# Design review: a minibinder against cyanuric acid amidohydrolase

The target was cyanuric acid amidohydrolase from Bradyrhizobium diazoefficiens.

Target sequence: MRTTSVGVFKIVTKGPGDVSGLMAMIGSGAIDPKSILAVLGKTEGNGGVNDFTREYAVAALCTALAPQLGLSPEEVEQRIAFVMSGGTEGVLSPHITVFTRREVERRPAGLSGKRLSIGMAHTRDFLPEELGRAAQIAETAAAVKAAMADAGIADPADVHFVQIKCPLLTSDRVEAASARGNKTATTSAYGSMAYSRGASALGVAVALGETGSDISDGDVLRRYDLFSKVASTSAGIELMHNVVIVLGNSAASASEFEIGHAVMNDAIDAAAVTSALKCVGLGVAPQAEAGRELVNIFAKAEASPDGSVRGFRHTMLEDTDISSTRHARAAVGGLIAGLAGTGAVYVSGGAEHQGPAGGGPVAVIARLSD

Starting binder sequence: MDDFDKMTSEERKLFIQALKYLKKKLEKRLEAMEEFGGDDDDDEEMKAIRNFIQMLKEFLARFEE

Predicted starting complex, target first:
Amino acid sequence: MRTTSVGVFKIVTKGPGDVSGLMAMIGSGAIDPKSILAVLGKTEGNGGVNDFTREYAVAALCTALAPQLGLSPEEVEQRIAFVMSGGTEGVLSPHITVFTRREVERRPAGLSGKRLSIGMAHTRDFLPEELGRAAQIAETAAAVKAAMADAGIADPADVHFVQIKCPLLTSDRVEAASARGNKTATTSAYGSMAYSRGASALGVAVALGETGSDISDGDVLRRYDLFSKVASTSAGIELMHNVVIVLGNSAASASEFEIGHAVMNDAIDAAAVTSALKCVGLGVAPQAEAGRELVNIFAKAEASPDGSVRGFRHTMLEDTDISSTRHARAAVGGLIAGLAGTGAVYVSGGAEHQGPAGGGPVAVIARLSD
Amino acid sequence: MDDFDKMTSEERKLFIQALKYLKKKLEKRLEAMEEFGGDDDDDEEMKAIRNFIQMLKEFLARFEE
């Protein structure tokens, strides 16, 4: 059994181009750049199709890391999984979370329980007509199982968060399908983000046994009773495949971190957030005295599609100036920030098939000091 | 831009390199889109990419050697 050590570093940024915190941690030896596997980020912007702040943040990180790795920026981008989630509405604060992984010869004798592990895989490139459809679901399910194996996780119950970067459609991608005589799930670039996120989340659900494997094209964005409790999917223009990052706990991990999760049933589900904190031995607000330290919280946010929260009408879907996704990130972000004691938390929009409709997964990483 | 003037020489070098890398990526994407796209002038995605590339060109021209 392979033994690994996983590191998790939350670094506040002053803007999408700010690499100074990461470079300082590399310079001090706190982060070995050769060990960096993935970076999840909250960036300014609106989270839409043409939100270039995400790509700028990736370009800045790749350029800064290139000399550290002896690689070109392009090679860095191929080696490290970058997932940027646009939008810091309300009290949400820009930051990155850097995940490192090293192999170690053996687990230290004093470590107890399962500890945080990370695994990665990706799918083949999709044809545009496959986005939001059964082929994307099936390929994503296979990639989730491969990422679980890479993490040393066999039991689906040990998986607590699955982050996916997935593609979207542009007009050229729609036309490429049309040139082959095929129709895409939609011709709308923005609308395709929902299809791709939803199919990707259903792939997680299939892989983890949260649903059956017989999901049709027509179920995507329609059968909202089908969902994953741990999927977090974000669409981007820059790729035509899914990148899958599995986070969970493994007995083979020597990490000083642990992860847990719960599922929010709606945007104000404080009990679910509290339950996720409790899974890793934390209460409301930081618990320094408990020998555990909050590192970060990762959540999905969505405006309830039926226009109500617990029987009370909401107006997020009716606002012609501010999209419902931006409202949802602010609302869920405010709730989580109040319970966690910080706005530097990862709250992403677009929760199709990710938790129940209007809700979403919430995962918590804590550092353990023994 | 004012934050750029306060950067060290090394910080400025990395910043300019990042913008050049980003511009290169967007130019490649635009070329691929133009190969398949028909009417370039009305495409919202292509228009946004062209405008952003132009902004990067103008910014880089002020600070390139």
């Amino acid at each position: 059994m392979r033994t690994t050590s996983v590191g998790v570093f939350k670094i506040v940024t002053k803007g999408p181009g700010d690499v100074s915190g990461l470079m300082a941690m590399i310079g001090s030896g706190a982060i070995d750049p050769k060990s960096i596997l993935a970076v999840l980020g909250k960036t300014e912007g609106n989270g839409g199709v043409n939100d270039f702040t995400r790509e700028y943040a990736v370009a800045a990180l790749c350029t800064a890391l290139a000399p550290q790795l002896g690689l070109s920026p392009e090679e860095v981008e191929q080696r490290i999984a970058f997932v940027m989630s646009g939008g810091t509405e309300g009290v949400l604060s820009p930051h990155i979370t850097v995940f490192t992984r090293r192999e170690v010869e053996r687990r230290p004798a004093g470590l107890s329980g399962k500890r945080l592990s990370i695994g990665m895989a990706h799918t083949r490139d999709f044809l545009p007509e496959e986005l939001g459809r059964a082929a994307q679901i099936a390929e994503t399910a296979a990639a989730v199982k491969a990422a679980m194996a890479d993490a040393g996780i066999a039991d689906p119950a040990d998986v607590h968060f699955v982050q996916i970067k997935c593609p979207l459609l542009t007009s050229d991608r729609v036309e490429a399908a049309s040139a082959r005589g095929n129709k895409t799930a939609t011709t709308s670039a923005y609308g395709s983000m929902a299809y791709s996120r939803g199919a990707s989340a259903l792939g997680v659900a299939v892989a983890l046994g949260e649903t059956g494997s017989d999901i049709s094209d027509g179920d995507v964005l329609r059968r909202y009773d089908l969902f994953s409790k741990v999927a977090s999917t974000s669409a981007g223009i820059e790729l035509m495949h899914n990148v899958v990052i599995v986070l969970g706990n493994s007995a083979a991990s020597a990490s000083e971190f642990e992860i847990g999760h719960a599922v929010m049933n709606d945007a104000i589900d404080a009990a679910a957030v509290t339950s996720a904190l409790k899974c890793v031995g934390l209460g409301v607000a930081p618990q320094a005295e408990a020998g555990r330290e909050l590192v970060n919280i990762f959540a999905k946010a969505e405006a309830s599609p039926d226009g109500s929260v617990r029987g009370f009408r909401h107006t997020m879907l009716e606002d012609t100036d501010i999209s419902s996704t931006r409202h949802a990130r602010a609302a869920v972000g405010g709730l989580i920030a109040g319970l966690a004691g910080t706005g530097a938390v990862y709250v992403s929009g677009g929760a199709e098939h990710q938790g129940p409709a209007g809700g979403g997964p919430v995962a918590v990483i804590a550092r353990l000091s023994d | 831009m004012d934050d750029f003037d306060k950067m060290t020489s090394e910080e400025r070098k990395l910043f300019i390199q990042a913008l050049k890398y980003l511009k290169k990526k967007l130019e490649k994407r635009l070329e691929a889109m133009e190969e398949f796209g028909g009417d370039d002038d009305d495409d919202e995605e292509m228009k946004a990419i062209r405008n952003f590339i132009q902004m990067l060109k103008e910014f880089l021209a002020r600070f390139e050697e």

All structures and binding effects described here were computed, and would need experiments to confirm them.

## Trial 1: L26E and D43E

Together, L26E and D43E were predicted to diminish binding sharply. In the starting design, Leu26 on the binder's first helix rested against target Phe52, and the loop residue Asp43 hydrogen-bonded to target Ser171. The variant could not be placed reliably on the target. Burying a carboxylate beside an aromatic ring was a plausible cause, although the longer side chain at 43 may have contributed.

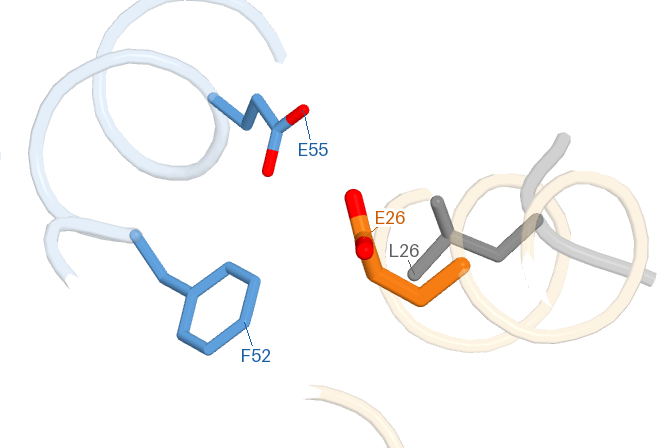
Close-up of L26E, with the old side chain in gray, the new one in orange, and target Phe52 and Glu55 in blue. These views use one predicted model apiece and draw its polar contacts as dashes; a bond that most other predictions lack is treated as absent in the text.

## Trial 2: L26K and R29Y

The variant with L26K and R29Y was a far poorer predicted binder than the start. Binder Arg29 had formed a salt bridge with target Glu55 and lain against Ile237 and Glu238. No dependable bound structure emerged. Tyrosine could not supply that positive charge, and lysine put a charge where leucine had met target Phe52, so either substitution could have been costly.

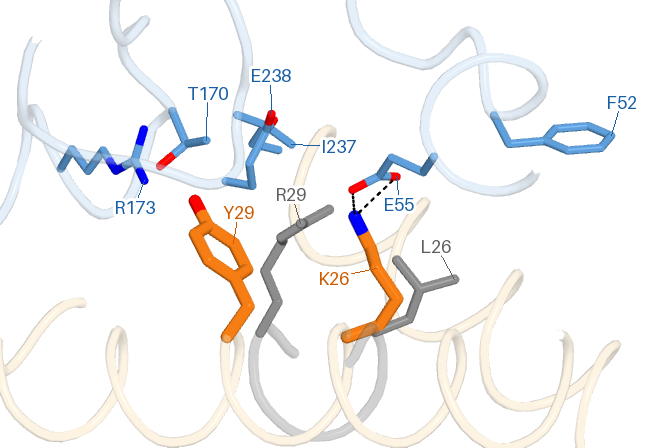
R29Y and L26K are shown with target residues including Phe52, Glu55, Ile237 and Glu238.

## Trial 3: F15W and M33T

Combining F15W with M33T gave a poorer predicted binder. Binder Phe15 had leaned on target Tyr56, whereas Trp15 hydrogen-bonded to it. Thr33 kept the contact that Met33 had made with target Asp172. These contacts did not clearly explain the decline, though threonine's low helix propensity may have played a part.

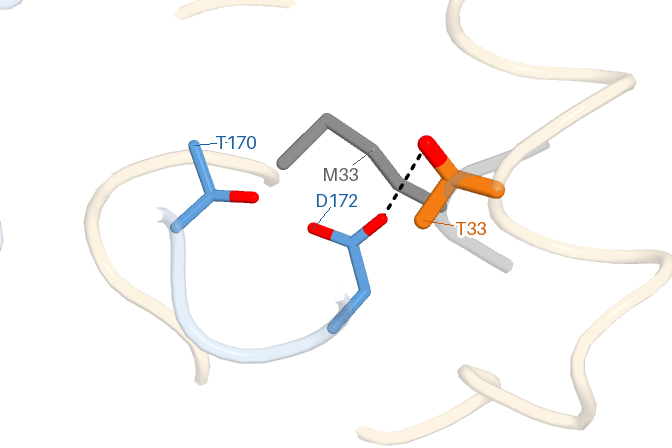
M33T is shown beside target Thr170 and Asp172.

## Trial 4: L19H and A48G

L19H and A48G left predicted binding about the same, and neither was kept. Binder His19 retained leucine's contact with target Tyr56 and added a hydrogen bond to it. On the second helix, Gly48 hardly reached target Asn50 and Phe52, which alanine's methyl group had touched.

Elsewhere, binder Lys25 gained a salt bridge with target Glu55 and binder Glu44 a backbone hydrogen bond with target Asn50, while binder Phe15 lost contact with Tyr56. The gains and losses may have cancelled.

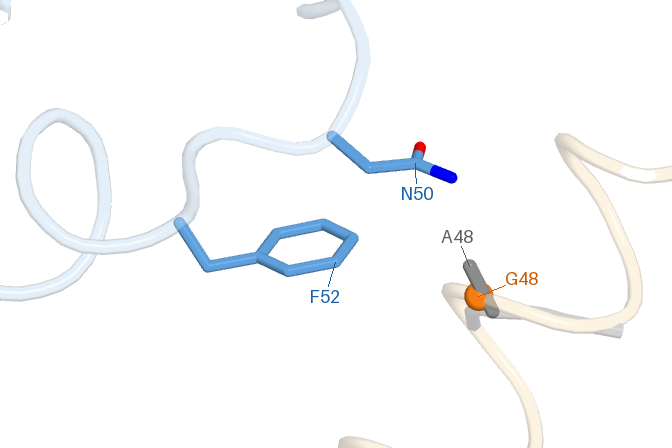
A48G is shown with target Asn50 and Phe52.

## Trial 5: Y21R and L26K

The substitutions Y21R and L26K were predicted to diminish binding greatly. Binder Tyr21 had laid its ring against target Ala59, Pro73 and Glu74 and hydrogen-bonded to Glu77. The new complex was too uncertain to interpret. Arginine might seem suited to the nearby glutamates, but it lacked the ring, and Lys26 again removed a nonpolar partner of target Phe52.

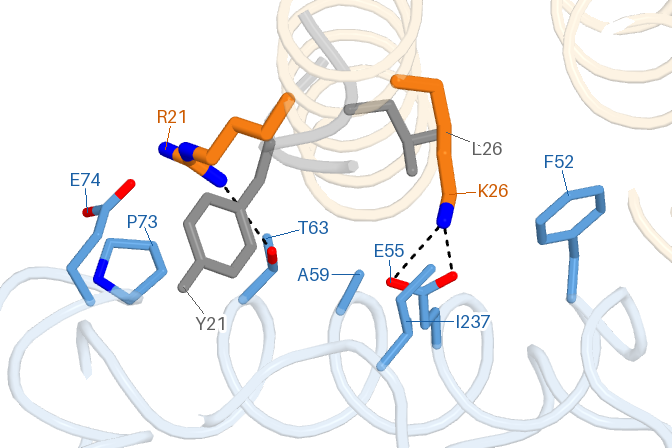
Y21R and L26K are shown with target residues including Phe52, Ala59, Pro73 and Glu74.

## Trial 6: Y21I and F36R

With Y21I and F36R, the design was a much poorer predicted binder, and its position on the target was unresolved. Isoleucine kept binder position 21 hydrophobic but offered neither a flat ring nor a hydroxyl for target Glu77. Binder Phe36 had touched target Asp172 and Ala176, and any attraction between Arg36 and that aspartate was evidently too little to save the pair.

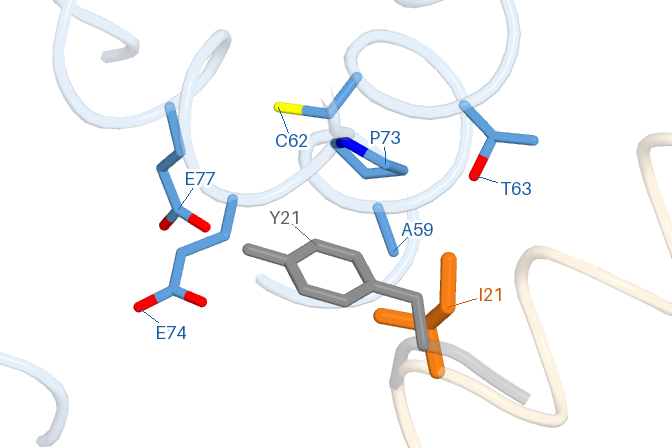
Y21I is shown among target Ala59, Cys62, Thr63, Pro73, Glu74 and Glu77.

## Trial 7: Y21E and F36K

Y21E paired with F36K was predicted to diminish binding severely, so the starting sequence remained the best design so far. There was no trustworthy model of the new contacts. Binder Glu21 would probably have been repelled by target Glu74 and Glu77, although its effect could not be separated from that of Lys36.

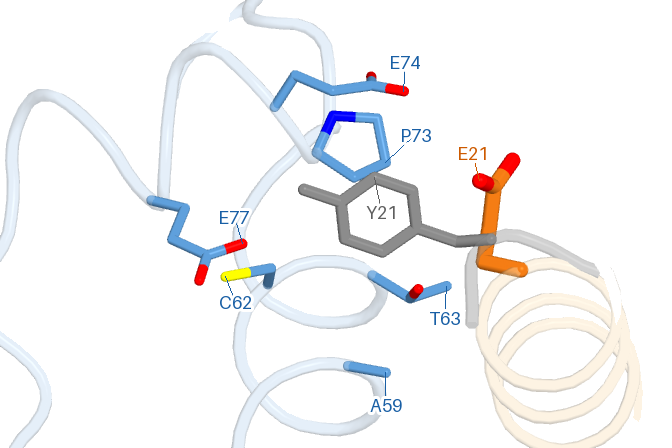
Y21E is shown with target residues including Pro73, Glu74 and Glu77.

## Trial 8: L14Q and M55R

L14Q and M55R produced a better predicted binder, and both were carried forward. Binder Leu14 had only grazed target Thr63 and Ala64. Gln14 settled against target Val19 and Ala64 and hydrogen-bonded to Thr63 and the backbone of Ala60. Binder position 55 made no lasting target contact as either residue, making glutamine the likelier contributor, though it was not tested alone.

Binder Tyr21 also gained contact with target Cys62 and Thr63, while binder Ala18 lost Thr63. Binder Arg29 gave up its salt bridge with target Glu55 and its contact with Glu238, and hydrogen-bonded to Thr170.

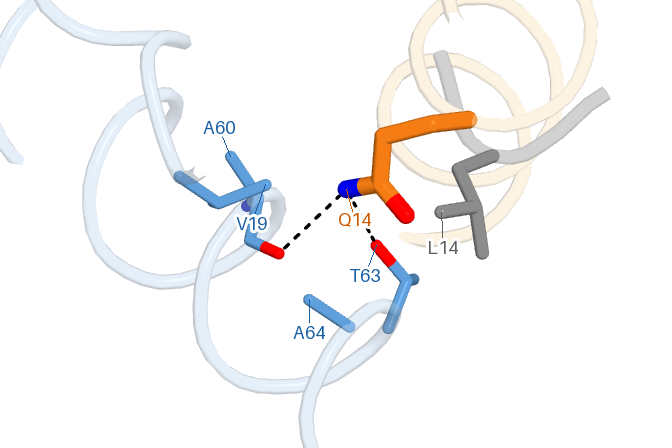
L14Q is shown with target Val19, Ala60, Thr63 and Ala64.

## Trial 9: A32F and E45Q

Adding A32F and E45Q to the best design so far was predicted to diminish binding. Binder Ala32 had brushed target Asp172, but the larger Phe32 found no stable partner. Binder Glu45 had touched target Ala189, whereas Gln45 met Val49. Binder Arg29 regained its salt bridge with target Glu55 and left Thr170, Asp172 and the like-charged Arg173. An unused hydrophobic ring or the lost charge at 45 may have hurt, but the contacts did not settle the cause.

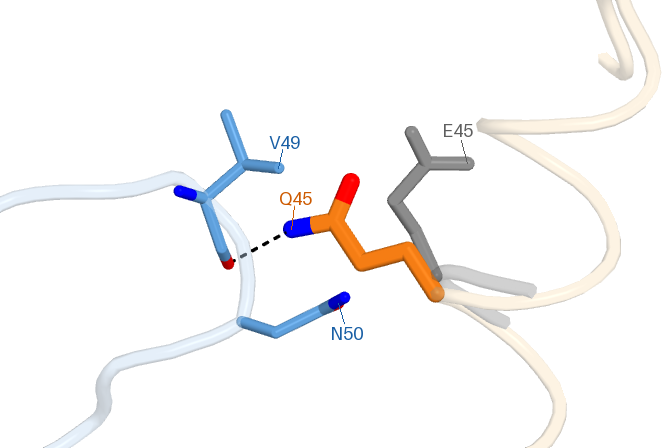
E45Q is shown near target Val49 and Asn50, with the old binder superimposed on the new pose.

## Trial 10: Q17R and G37L

Q17R and G37L were predicted to boost binding, and both joined the best design so far. Binder Arg17 rested on target Thr63, which glutamine had only skimmed. Binder Gly37 had scarcely reached target Glu175, whereas Leu37 fitted against Ser171, Asp172 and Glu175. Binder Arg29 shifted toward target Ile237 and away from Thr170, Asp172 and Arg173. The added surface coverage probably helped, and replacing glycine may also have steadied the first helix.

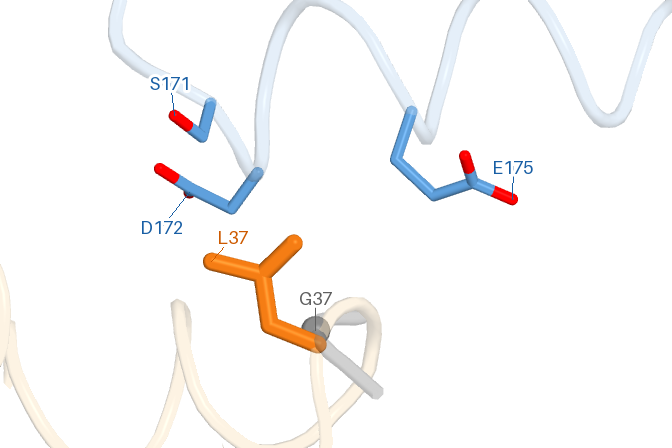
G37L is shown beside target Ser171, Asp172 and Glu175.

## Trial 11: M33K and F36N

Introducing M33K and F36N made the design a poorer predicted binder. Binder Lys33 preserved methionine's contact with target Asp172 and added a salt bridge to it. Asn36, however, made only glancing contact with Asp172, where Phe36 had covered target Asp172, Glu175 and Ala176. The new charge pair apparently did not make up for the lost nonpolar contact, even on this acidic patch.

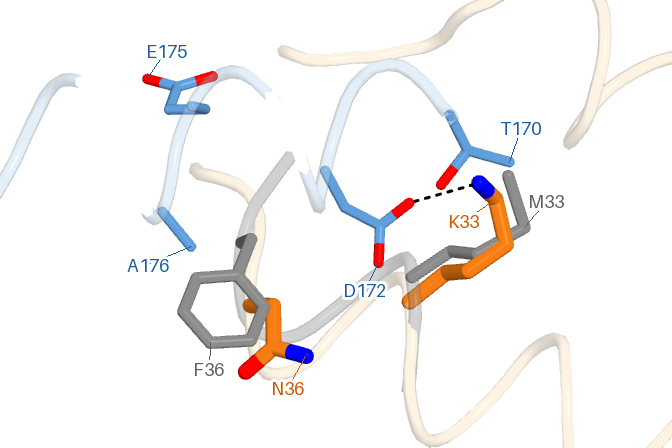
M33K and F36N are shown with target Thr170, Asp172, Glu175 and Ala176.

## Trial 12: F15L and R17A

After F15L and R17A, predicted binding was essentially unchanged, and the pair was not retained. Binder Leu15 still met target Tyr56, and Ala17 still met target Thr63. Smaller side chains thus preserved these contacts, suggesting that neither the ring at 15 nor the charge at 17 was essential.

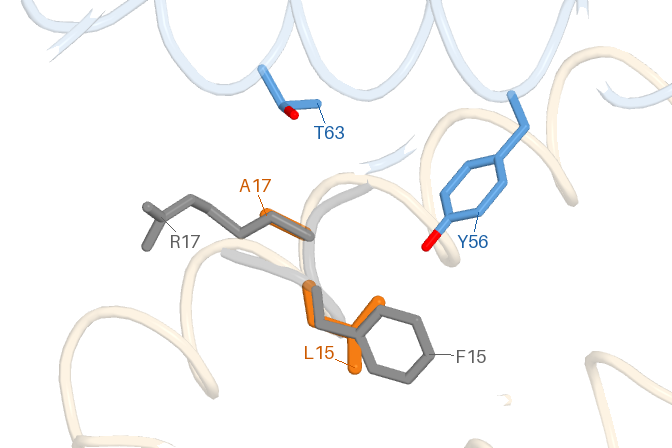
F15L and R17A are shown with target Tyr56 and Thr63.

## Trial 13: F36V and F52M

The design carrying F36V and F52M was a better predicted binder and became the best design so far. Binder Val36 held on to target Asp172 and Glu175 but no longer reached Ala176. On the second helix, the binder's Met52 lay against the target's Phe52, as its own phenylalanine had. No new contact explained the gain. Less bulky nonpolar side chains may simply have fitted better at one or both sites.

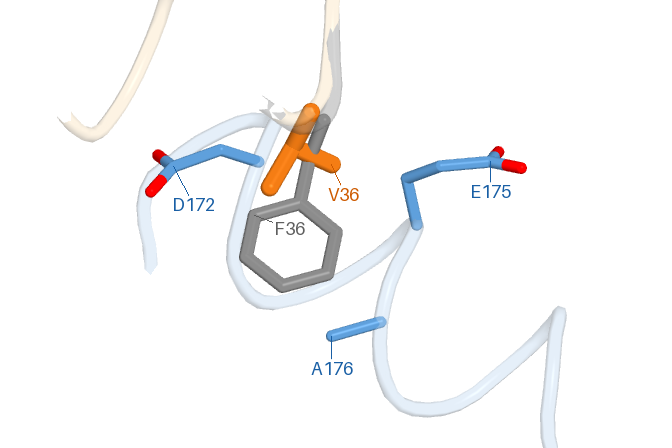
F36V is shown beside target Asp172, Glu175 and Ala176.

## Trial 14: D2E and L19H

D2E and L19H made no appreciable difference to predicted binding and were not carried forward. Binder position 2, in a loop, had no persistent target contact before or after. Binder His19 touched target Tyr56 as leucine had, this time without the hydrogen bond seen in trial 4. Histidine appeared tolerated in both settings.

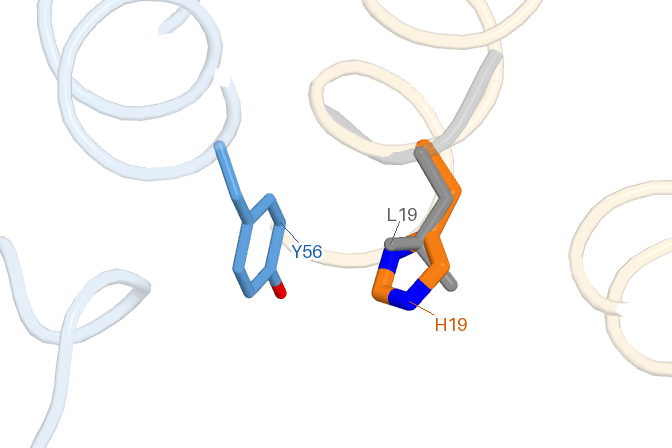
L19H is shown next to target Tyr56.

## Trial 15: Q14F and Y21F

In combination, Q14F and Y21F were predicted to diminish binding. Binder Phe14 covered target Val19, Ala60, Thr63 and Ala64 but lacked glutamine's hydrogen bonds. Binder Phe21 stayed against target Ala59, Pro73 and Glu74, losing Cys62, Thr63 and the hydrogen bond to Glu77. Target Thr63 also touched binder Ala18 in place of Arg17. Both substitutions removed polar groups that had partners on the target, which probably accounted for the decline.

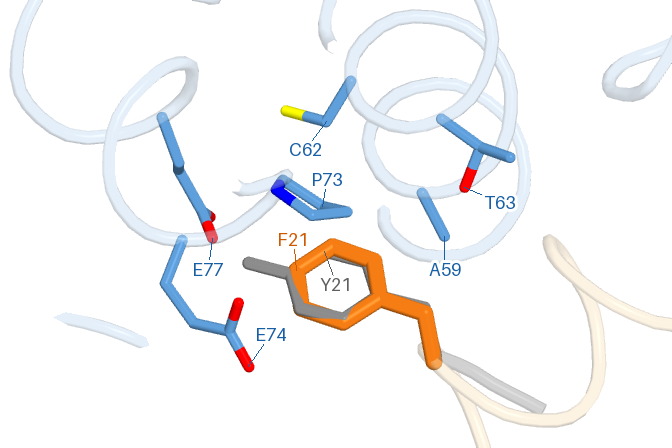
Y21F is shown among target Ala59, Cys62, Thr63, Pro73, Glu74 and Glu77.

## Trial 16: F15A and D43S

The variant with F15A and D43S was a comparable predicted binder to the best design so far and did not replace it. Binder Ala15 largely withdrew from target Tyr56, and Ser43 lost aspartate's hydrogen bond to target Ser171. Neighbouring binder residues may have compensated, since Ala18 now met Tyr56 and Glu45 hydrogen-bonded to Ser171.

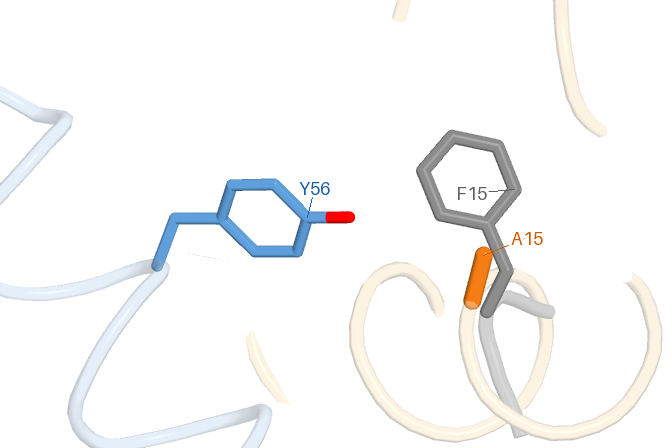
F15A is shown next to target Tyr56.

## The resulting design

The best design overall came from trial 13 and carried L14Q, Q17R, F36V, G37L, F52M and M55R. It was a far better predicted binder than the start, with a confidently modelled interface.

Final binder sequence: MDDFDKMTSEERKQFIRALKYLKKKLEKRLEAMEEVLGDDDDDEEMKAIRNMIQRLKEFLARFEE

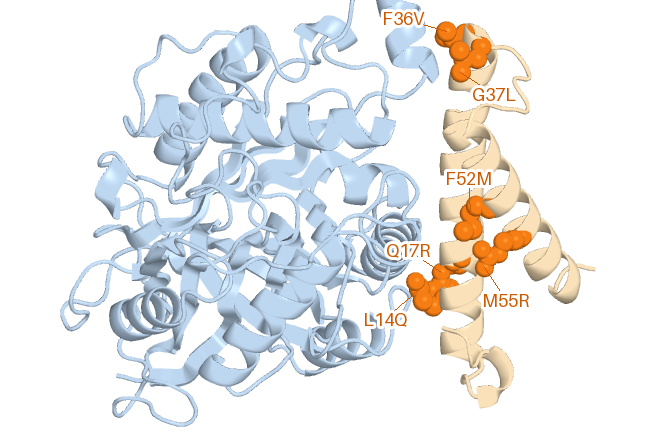
The whole final complex is shown with the target in pale blue, the binder in pale orange and the side chains that differ from the start as orange spheres.

## What this target wants from a binder

The predictions favored a first helix that carried most of the interface, combining close fit with hydrogen bonds. Binder Gln14 supplied these at target Ala60 and Thr63, and binder Tyr21 at the site around target Pro73 and Glu77. In the final model, binder Lys24, Lys25 and Arg29 paired with target Glu74, Glu77 and Glu55, respectively, although the lysines were never varied and the arginine's partners shifted.

Nonpolar side chains were favored around target Phe52, which met binder Leu26, Ala48, Ile49 and Met52. They also suited the acidic patch at target Asp172 and Glu175, covered by binder Met33, Val36 and Leu37. Binder positions 15, 17 and 19 appeared more permissive.

The predictions argued against charging position 26, replacing Tyr21, or making positions 33 and 36 polar. Because every trial changed two residues, each of these preferences remained an inference from paired substitutions.